# Nanobody recognition of the Rho RNA-binding domain

The target is the RNA-binding domain of transcription termination factor Rho from *Borreliella burgdorferi*.

Target sequence: DVLFTGVLDVLSDGYGFLRTASNSYLSGGNDVYVSPSQIRLFNLRTGDILYGQIRSPRDGERFFAMVKIKSINDQD

Starting nanobody, numbered sequentially: QWQLVESGGGLVQAGGSLRLSCTASGFSNEIAMMGWYRQTAGNEREWVAFIDFIDDIDYADSVKGRFTISRDNAKNTVYLQMNSLKPEDTAVYYCAALVFLGRSPSDTERYWGQGTPVTVSS

A model of the two together, with the target as the first chain:
Amino acid sequence: DVLFTGVLDVLSDGYGFLRTASNSYLSGGNDVYVSPSQIRLFNLRTGDILYGQIRSPRDGERFFAMVKIKSINDQD
Amino acid sequence: QWQLVESGGGLVQAGGSLRLSCTASGFSNEIAMMGWYRQTAGNEREWVAFIDFIDDIDYADSVKGRFTISRDNAKNTVYLQMNSLKPEDTAVYYCAALVFLGRSPSDTERYWGQGTPVTVSS
């Protein structure tokens, strides 16, 4: 799995996405989906910096997805 | 064109069970999540449960442990198994689909079914 760092933007429907620290603000097609249950479980907010494991899109999917959060704003 | 077709609502006594289903068809774009909301007269729609495209599931606190959402991808159908029903669960239940419209994950639109009434008698 790929390790990745990005800045979270939580949307009104309860899910979010990350902009990548290295390349994401220039490449909207590589945005990383963050599930609503992860957001609720960790009380995540827009602007939080997430570091963790991501996976590439599967068949029929358009976006990368966060599979495991390892740190939030440099804390586990 | 697109459809969200709900079924399974009805009248049931407290303590009973119902199983709602919702079949999505005709959507040209990827469905980000499907779920259930409910609405009582004079109130806003209340979220109940969702299942998203990566199989993440969650429930409102008021239904945790009593309701179970599941999905049959082959039929593009989600189910809500409602157990241990209480009179306060009486509502119109709406299937909802959140759909990715463009290249950005923030470009979404929510679509609603027509609703299926559930009445739980004491």

All structures and effects on binding described here come from computation, not from experiment.

## 1. Glu30Arg

The Glu30Arg mutant is expected to be a weaker binder than the starting design, which remains the template. In CDR1, Glu30 lies against Rho Glu61 and hydrogen-bonds to the backbone of Rho Arg62, whereas arginine only grazes Arg62. Binder Asn29 gains hydrogen bonds nearby, but CDR3 loses contacts with Rho Phe17, Tyr33 and Arg62, so the cost may be partly indirect.

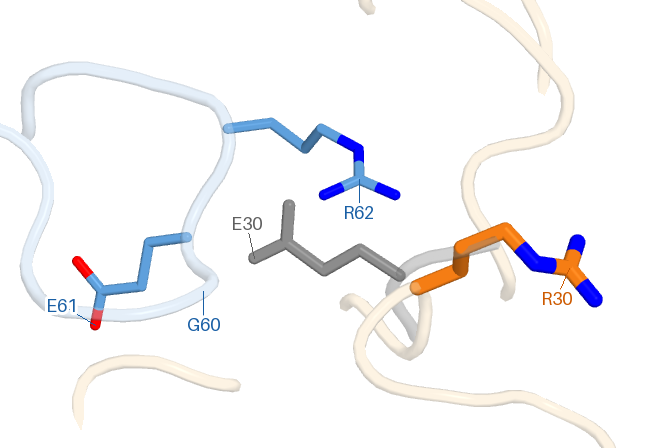
Glu30Arg beside Rho Gly60, Glu61 and Arg62, with the old side chain gray, the new one orange and target residues blue. The close-ups each come from a single predicted structure, whose polar contacts are dashed; only those that persist from model to model count as bonds in the text.

## 2. Phe100Leu + Pro105Leu

Together, the CDR3 swaps Phe100Leu + Pro105Leu are predicted to destabilize the complex. Phe100 touches Rho Tyr33 and Phe63; leucine loses Tyr33, although its backbone bonds to Rho Arg62. Leu105 keeps proline's contacts and reaches Tyr33 itself. Losing the aromatic ring may outweigh that gain, but the effects are not separated.

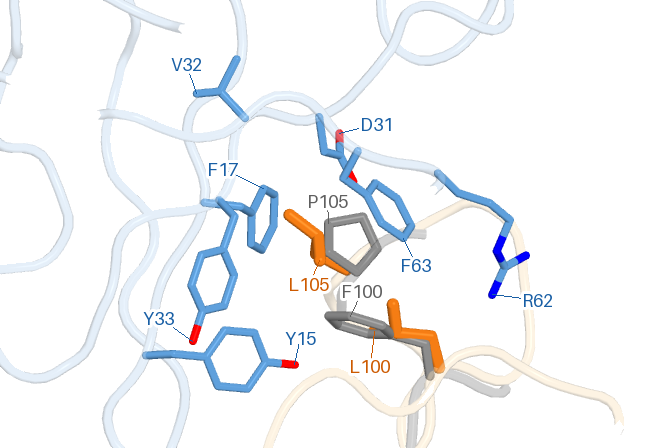
Phe100Leu + Pro105Leu among Rho Phe17, Asp31, Tyr33, Arg62 and Phe63.

## 3. Ser106Tyr

Ser106Tyr leaves predicted stability about the same and is not kept. Serine rests on Rho Leu11 and Phe17; tyrosine retains both and hydrogen-bonds to Rho Asp9 and Arg19. Such bonds may do little more than replace bonds to water.

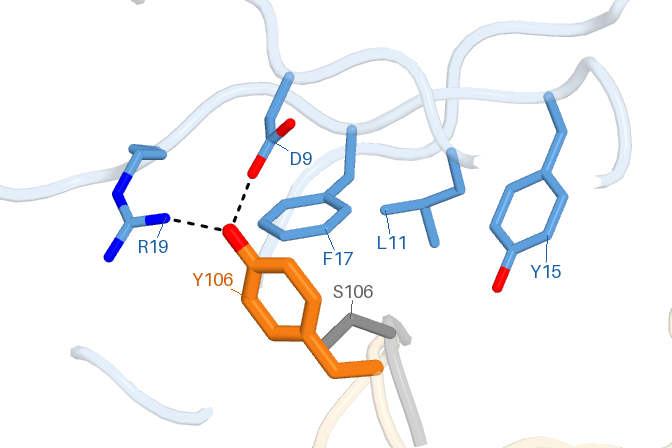
Ser106Tyr with Rho Asp9, Leu11, Phe17 and Arg19.

## 4. Phe100Pro + Arg103Gly

A weaker binder is expected from Phe100Pro + Arg103Gly. Pro100 trades Rho Tyr33 for Phe17, while position 103 stays marginal. Backbone hydrogen bonds from binder Gly102 to Rho Arg62 and from binder Pro105 to Rho Tyr15 disappear, suggesting that the swaps reshape the loop.

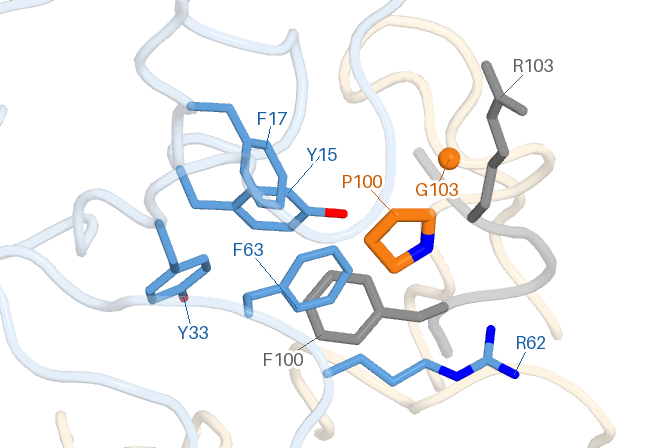
Phe100Pro + Arg103Gly near Rho Tyr15, Phe17, Tyr33, Arg62 and Phe63.

## 5. Asp58Trp + Phe100Asn

Asp58Trp + Phe100Asn is predicted to destabilize the complex severely. The swaps remove both the CDR2 carboxylate that pairs with Rho Arg40 and the ring that meets Rho Tyr33 and Phe63. Either loss could matter, but the mutant cannot be placed reliably, so its contacts are unknown.

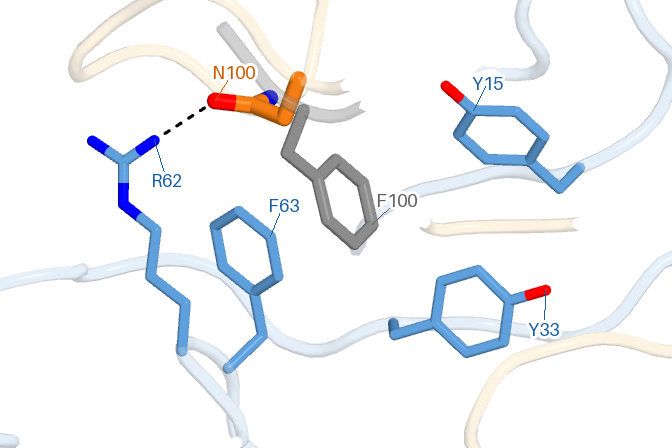
Phe100Asn with Rho Tyr15, Tyr33, Arg62 and Phe63.

## 6. Asp58Gln + Arg103Val

With Asp58Gln + Arg103Val, expected binding is essentially unchanged, and the template stands. Gln58 replaces the salt bridge with hydrogen bonds to Rho Ser37 and Arg40, while Val103 remains peripheral. A neutral polar group thus seems an adequate partner for Arg40.

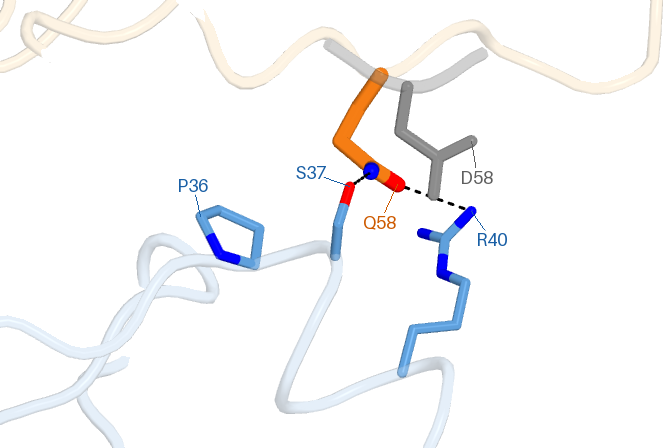
Asp58Gln beside Rho Pro36, Ser37 and Arg40.

## 7. Phe50Trp + Phe100Ile

The Phe50Trp + Phe100Ile mutant is expected to be a weaker binder. Phe50 sits against Rho Pro36, but the bulkier tryptophan finds no lasting contact. Ile100 keeps Rho Phe63 and exchanges Tyr33 for Phe17. Both swaps preserve hydrophobic character, so shape is a plausible cause.

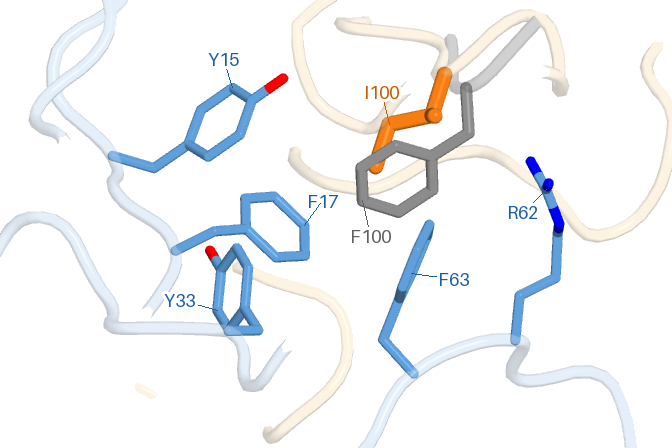
Phe100Ile among Rho Phe17, Tyr33 and Phe63.

## 8. Glu30Pro + Pro105Leu

Glu30Pro + Pro105Leu is predicted to stabilize the complex and becomes the template. Pro30 gives up a hydrogen bond but leans on Rho Arg62, to which binder Asn29 now bonds. It also removes an acid from beside Rho Glu61. Leu105 keeps proline's contacts and extends to Rho Val32 and Tyr33, perhaps covering this aromatic surface more fully. Either swap could supply the gain.

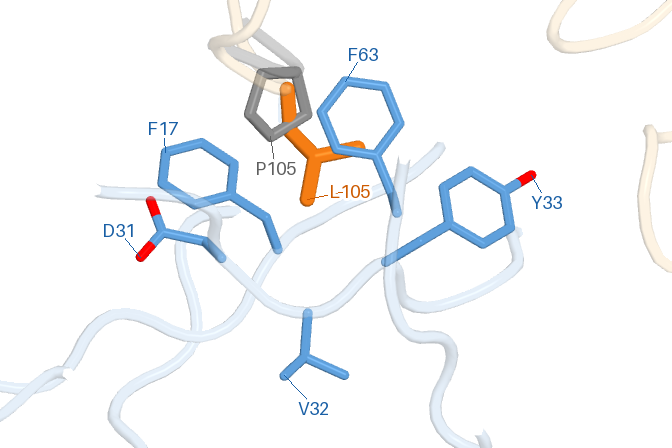
Pro105Leu against Rho Phe17, Asp31, Val32, Tyr33 and Phe63.

## 9. Ser104Val

Ser104Val is expected to give a slightly stronger binder and is carried forward. Both side chains merely brush Rho Phe63, and the only added contact is a remote one, between binder Asp58 and Rho Arg40. Local contacts do not explain the gain.

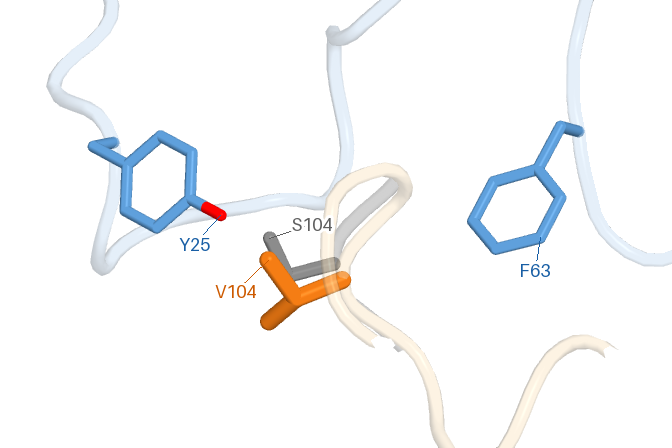
Ser104Val near Rho Tyr25 and Phe63.

## 10. Ile57Thr + Phe100Leu

Ile57Thr + Phe100Leu is predicted to destabilize the complex greatly. Position 57 hardly reaches Rho Ser37 in either form, while Leu100 again loses Rho Tyr33. Binder Asn29, Trp47 and Asp58 also shed contacts. Replacing Phe100 is a recurring suspect, though it is not tested alone.

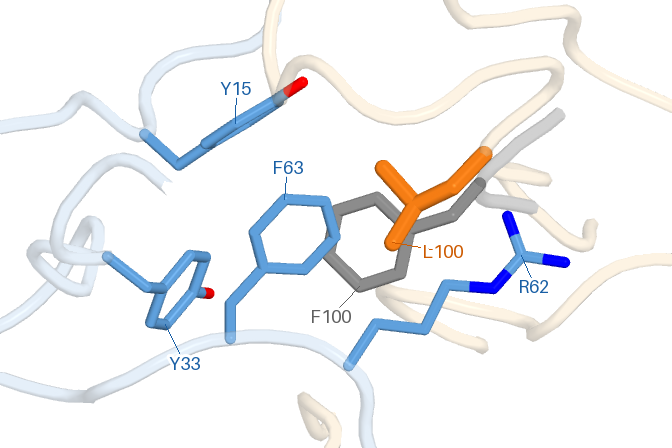
Phe100Leu with Rho Tyr15, Tyr33, Arg62 and Phe63.

## 11. Ala32Phe

The Ala32Phe mutant is expected to be a weaker binder. Alanine has no persistent contact, whereas phenylalanine reaches Rho Tyr15 and Tyr33. However, binder Met33 and Leu98 lose their hold on Tyr15, so the new ring appears to displace existing packing.

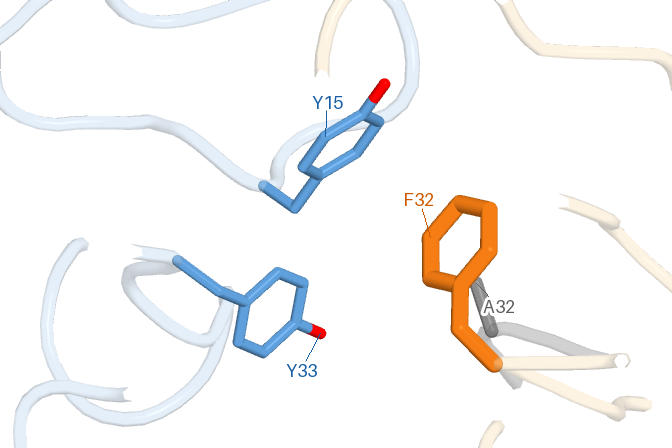
Ala32Phe beside Rho Tyr15 and Tyr33.

## 12. Asp56Tyr + Leu105Ile

Asp56Tyr + Leu105Ile is predicted to stabilize the complex, and both swaps enter the template. Tyr56 exchanges hydrogen bonds to Rho Ser35 and Ser37 for packing along Ser35, Ser37 and Gln38 and a bond to the Rho Val67 backbone. Ile105 keeps leucine's contacts except Rho Val32. Meanwhile, binder Phe100 gains Rho Tyr15, and binder Thr108 shifts its hydrogen bond from Rho Tyr15 to Asp13.

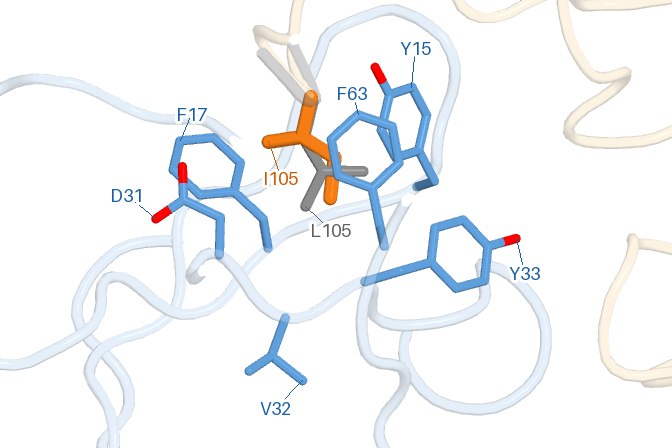
Leu105Ile among Rho Tyr15, Phe17, Val32, Tyr33 and Phe63.

## 13. Ile105Leu

The reversal Ile105Leu is expected to yield a weaker binder. Leucine regains Rho Val32, but binder Phe100 loses Rho Tyr15 and binder Thr108 loses its bond to Rho Asp13. This isolates a benefit of isoleucine, whose β-branched shape may suit the surrounding loop better.

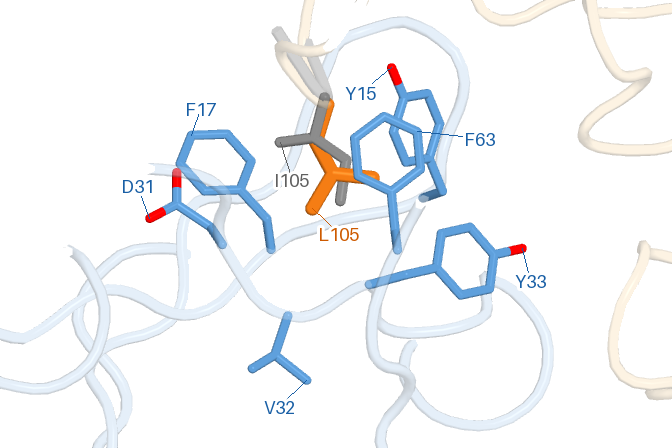
Ile105Leu among Rho Tyr15, Phe17, Val32, Tyr33 and Phe63.

## 14. Ser106Tyr

On the current template, Ser106Tyr is again predicted to be neutral and is set aside. Tyrosine adds Rho Phe17 to serine's contact with Leu11. Possibly offsetting this, binder Thr108 loses its bond to Rho Asp13, and binder Arg103 approaches the like-charged Rho Arg62.

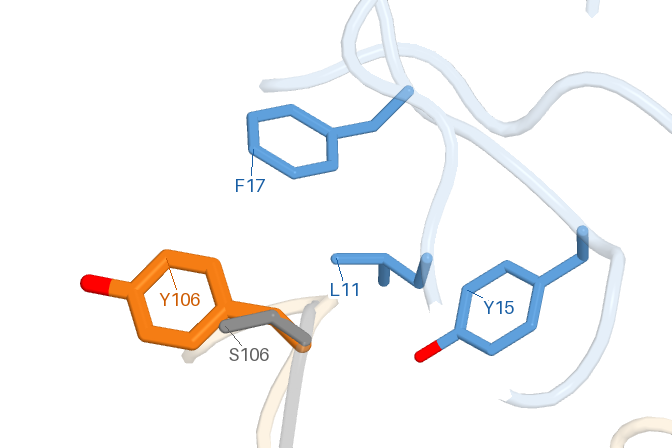
Ser106Tyr with Rho Leu11, Tyr15 and Phe17.

## 15. Val104Arg + Thr108Val

The Val104Arg + Thr108Val mutant is expected to bind about as well as the template, which is retained. Arg104, like valine, only skims Rho Phe63. Val108 still lies on Rho Tyr15 but lacks the hydroxyl that bonds to Rho Asp13, suggesting that this bond is dispensable.

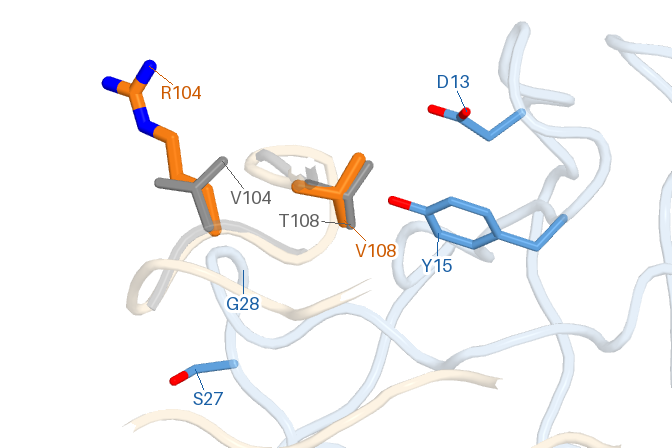
Val104Arg + Thr108Val near Rho Asp13, Tyr15, Ser27 and Gly28.

## 16. Ile105Pro

Restoring the original residue with Ile105Pro is predicted to destabilize the complex. Proline preserves the backbone bond to Rho Tyr15 and contacts with Rho Phe17, Asp31 and Phe63, but falls short of Tyr33. Binder Phe100 also loses Rho Tyr15. Thinner coverage of the aromatic surface is a likely cause.

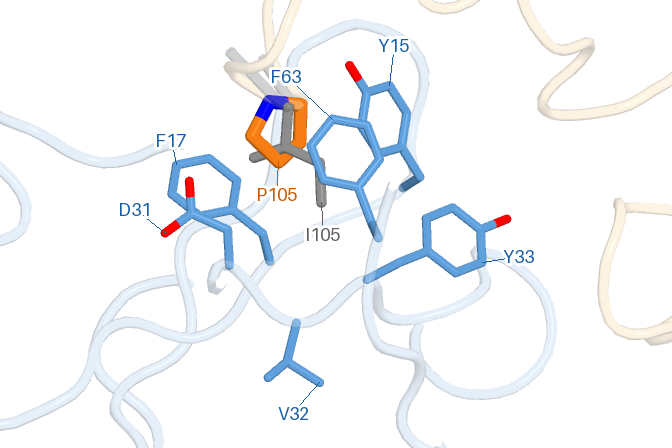
Ile105Pro against Rho Tyr15, Phe17, Asp31, Tyr33 and Phe63.

## 17. Ser106Val + Arg110Asn

A far weaker binder is expected from Ser106Val + Arg110Asn. In the template, Ser106 touches Rho Leu11 and Arg110 forms a salt bridge with Rho Asp13; the mutant has no trustworthy modelled arrangement. Since position 106 tolerates tyrosine, the lost charge is the likelier cause, though branched valine could also disturb the loop.

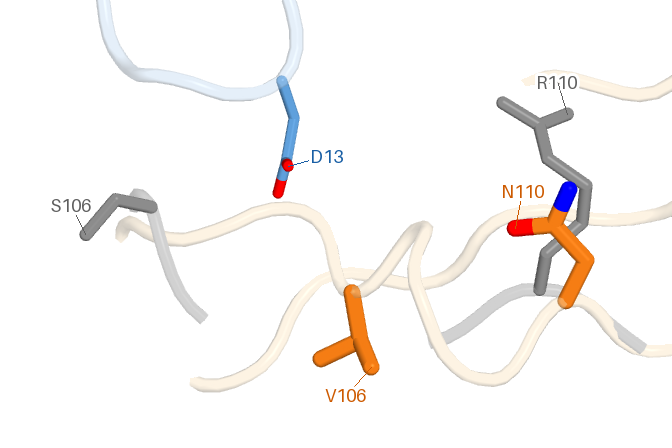
Ser106Val + Arg110Asn and Rho Asp13, with the old binder laid onto the new pose.

## 18. Val104Arg + Ile105Leu

Val104Arg + Ile105Leu has little predicted effect on stability and is not adopted. Leu105 again gains Rho Val32 while binder Phe100 loses Rho Tyr15. This time Arg104 settles against Rho Gly28 with a hydrogen bond between backbones, which may offset the cost of leucine alone.

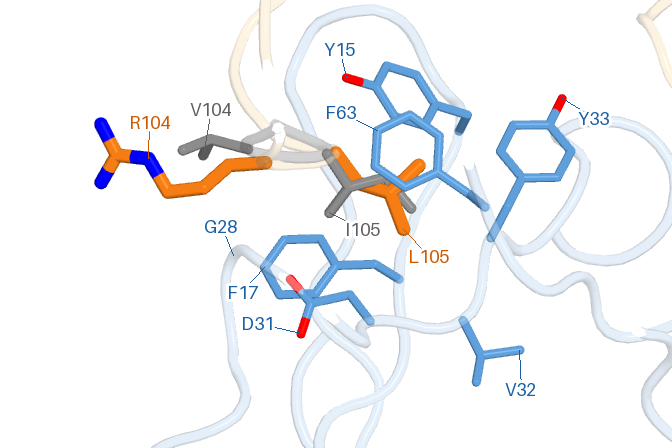
Val104Arg + Ile105Leu with Rho Tyr15, Phe17, Gly28, Val32 and Tyr33.

## 19. Tyr56Asp

Tyr56Asp is expected to leave binding much the same, so tyrosine stays. Aspartate recovers hydrogen bonds to Rho Ser35 and Ser37 while giving up Rho Gln38 and Val67, apparently an even trade. Together with mutant 13, this points to Leu105Ile as the main contributor in mutant 12.

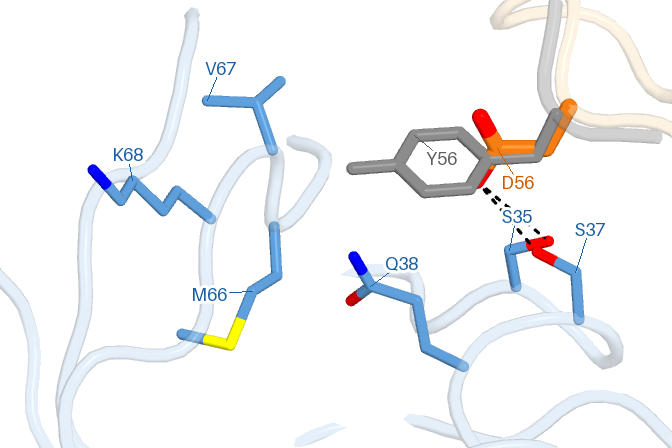
Tyr56Asp beside Rho Ser35, Ser37, Gln38 and Val67.

## What Rho wants from a binder

The best design is mutant 12, which carries Glu30Pro + Asp56Tyr + Ser104Val + Pro105Ile relative to the start. It is expected to be a far stronger binder, and its interface is modelled with confidence.

Final sequence: QWQLVESGGGLVQAGGSLRLSCTASGFSNPIAMMGWYRQTAGNEREWVAFIDFIDYIDYADSVKGRFTISRDNAKNTVYLQMNSLKPEDTAVYYCAALVFLGRVISDTERYWGQGTPVTVSS

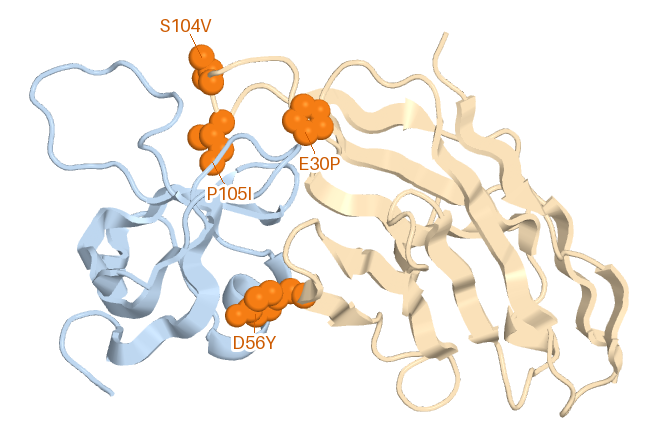
The final complex, with Rho pale blue, the nanobody pale orange and side chains that differ from the start as orange spheres.

The predictions favor well-fitted hydrophobic cover for Rho Tyr15, Phe17, Tyr33 and Phe63. Binder position 105 does best with isoleucine, although leucine matches it when paired with Arg104. Phenylalanine appears preferred at 100: every mutant replacing it fares worse, though each carries a second swap.

Around this core, the favored designs pair binder Arg110 with Rho Asp13, offer Rho Arg40 an acidic or amide partner at 58, and place binder Asn29 and Pro30 against Rho Arg62. Position 56 accepts aspartate or tyrosine, 106 accepts serine or tyrosine, and valine has a slight edge over serine at 104.

The predictions disfavor arginine at binder position 30, phenylalanine at 32 and proline at 105. On the weaker evidence of paired swaps, they also argue against tryptophan at 50 or 58 and against removing Arg110. Added contacts alone are a poor guide to predicted affinity, especially when they displace packing already in place.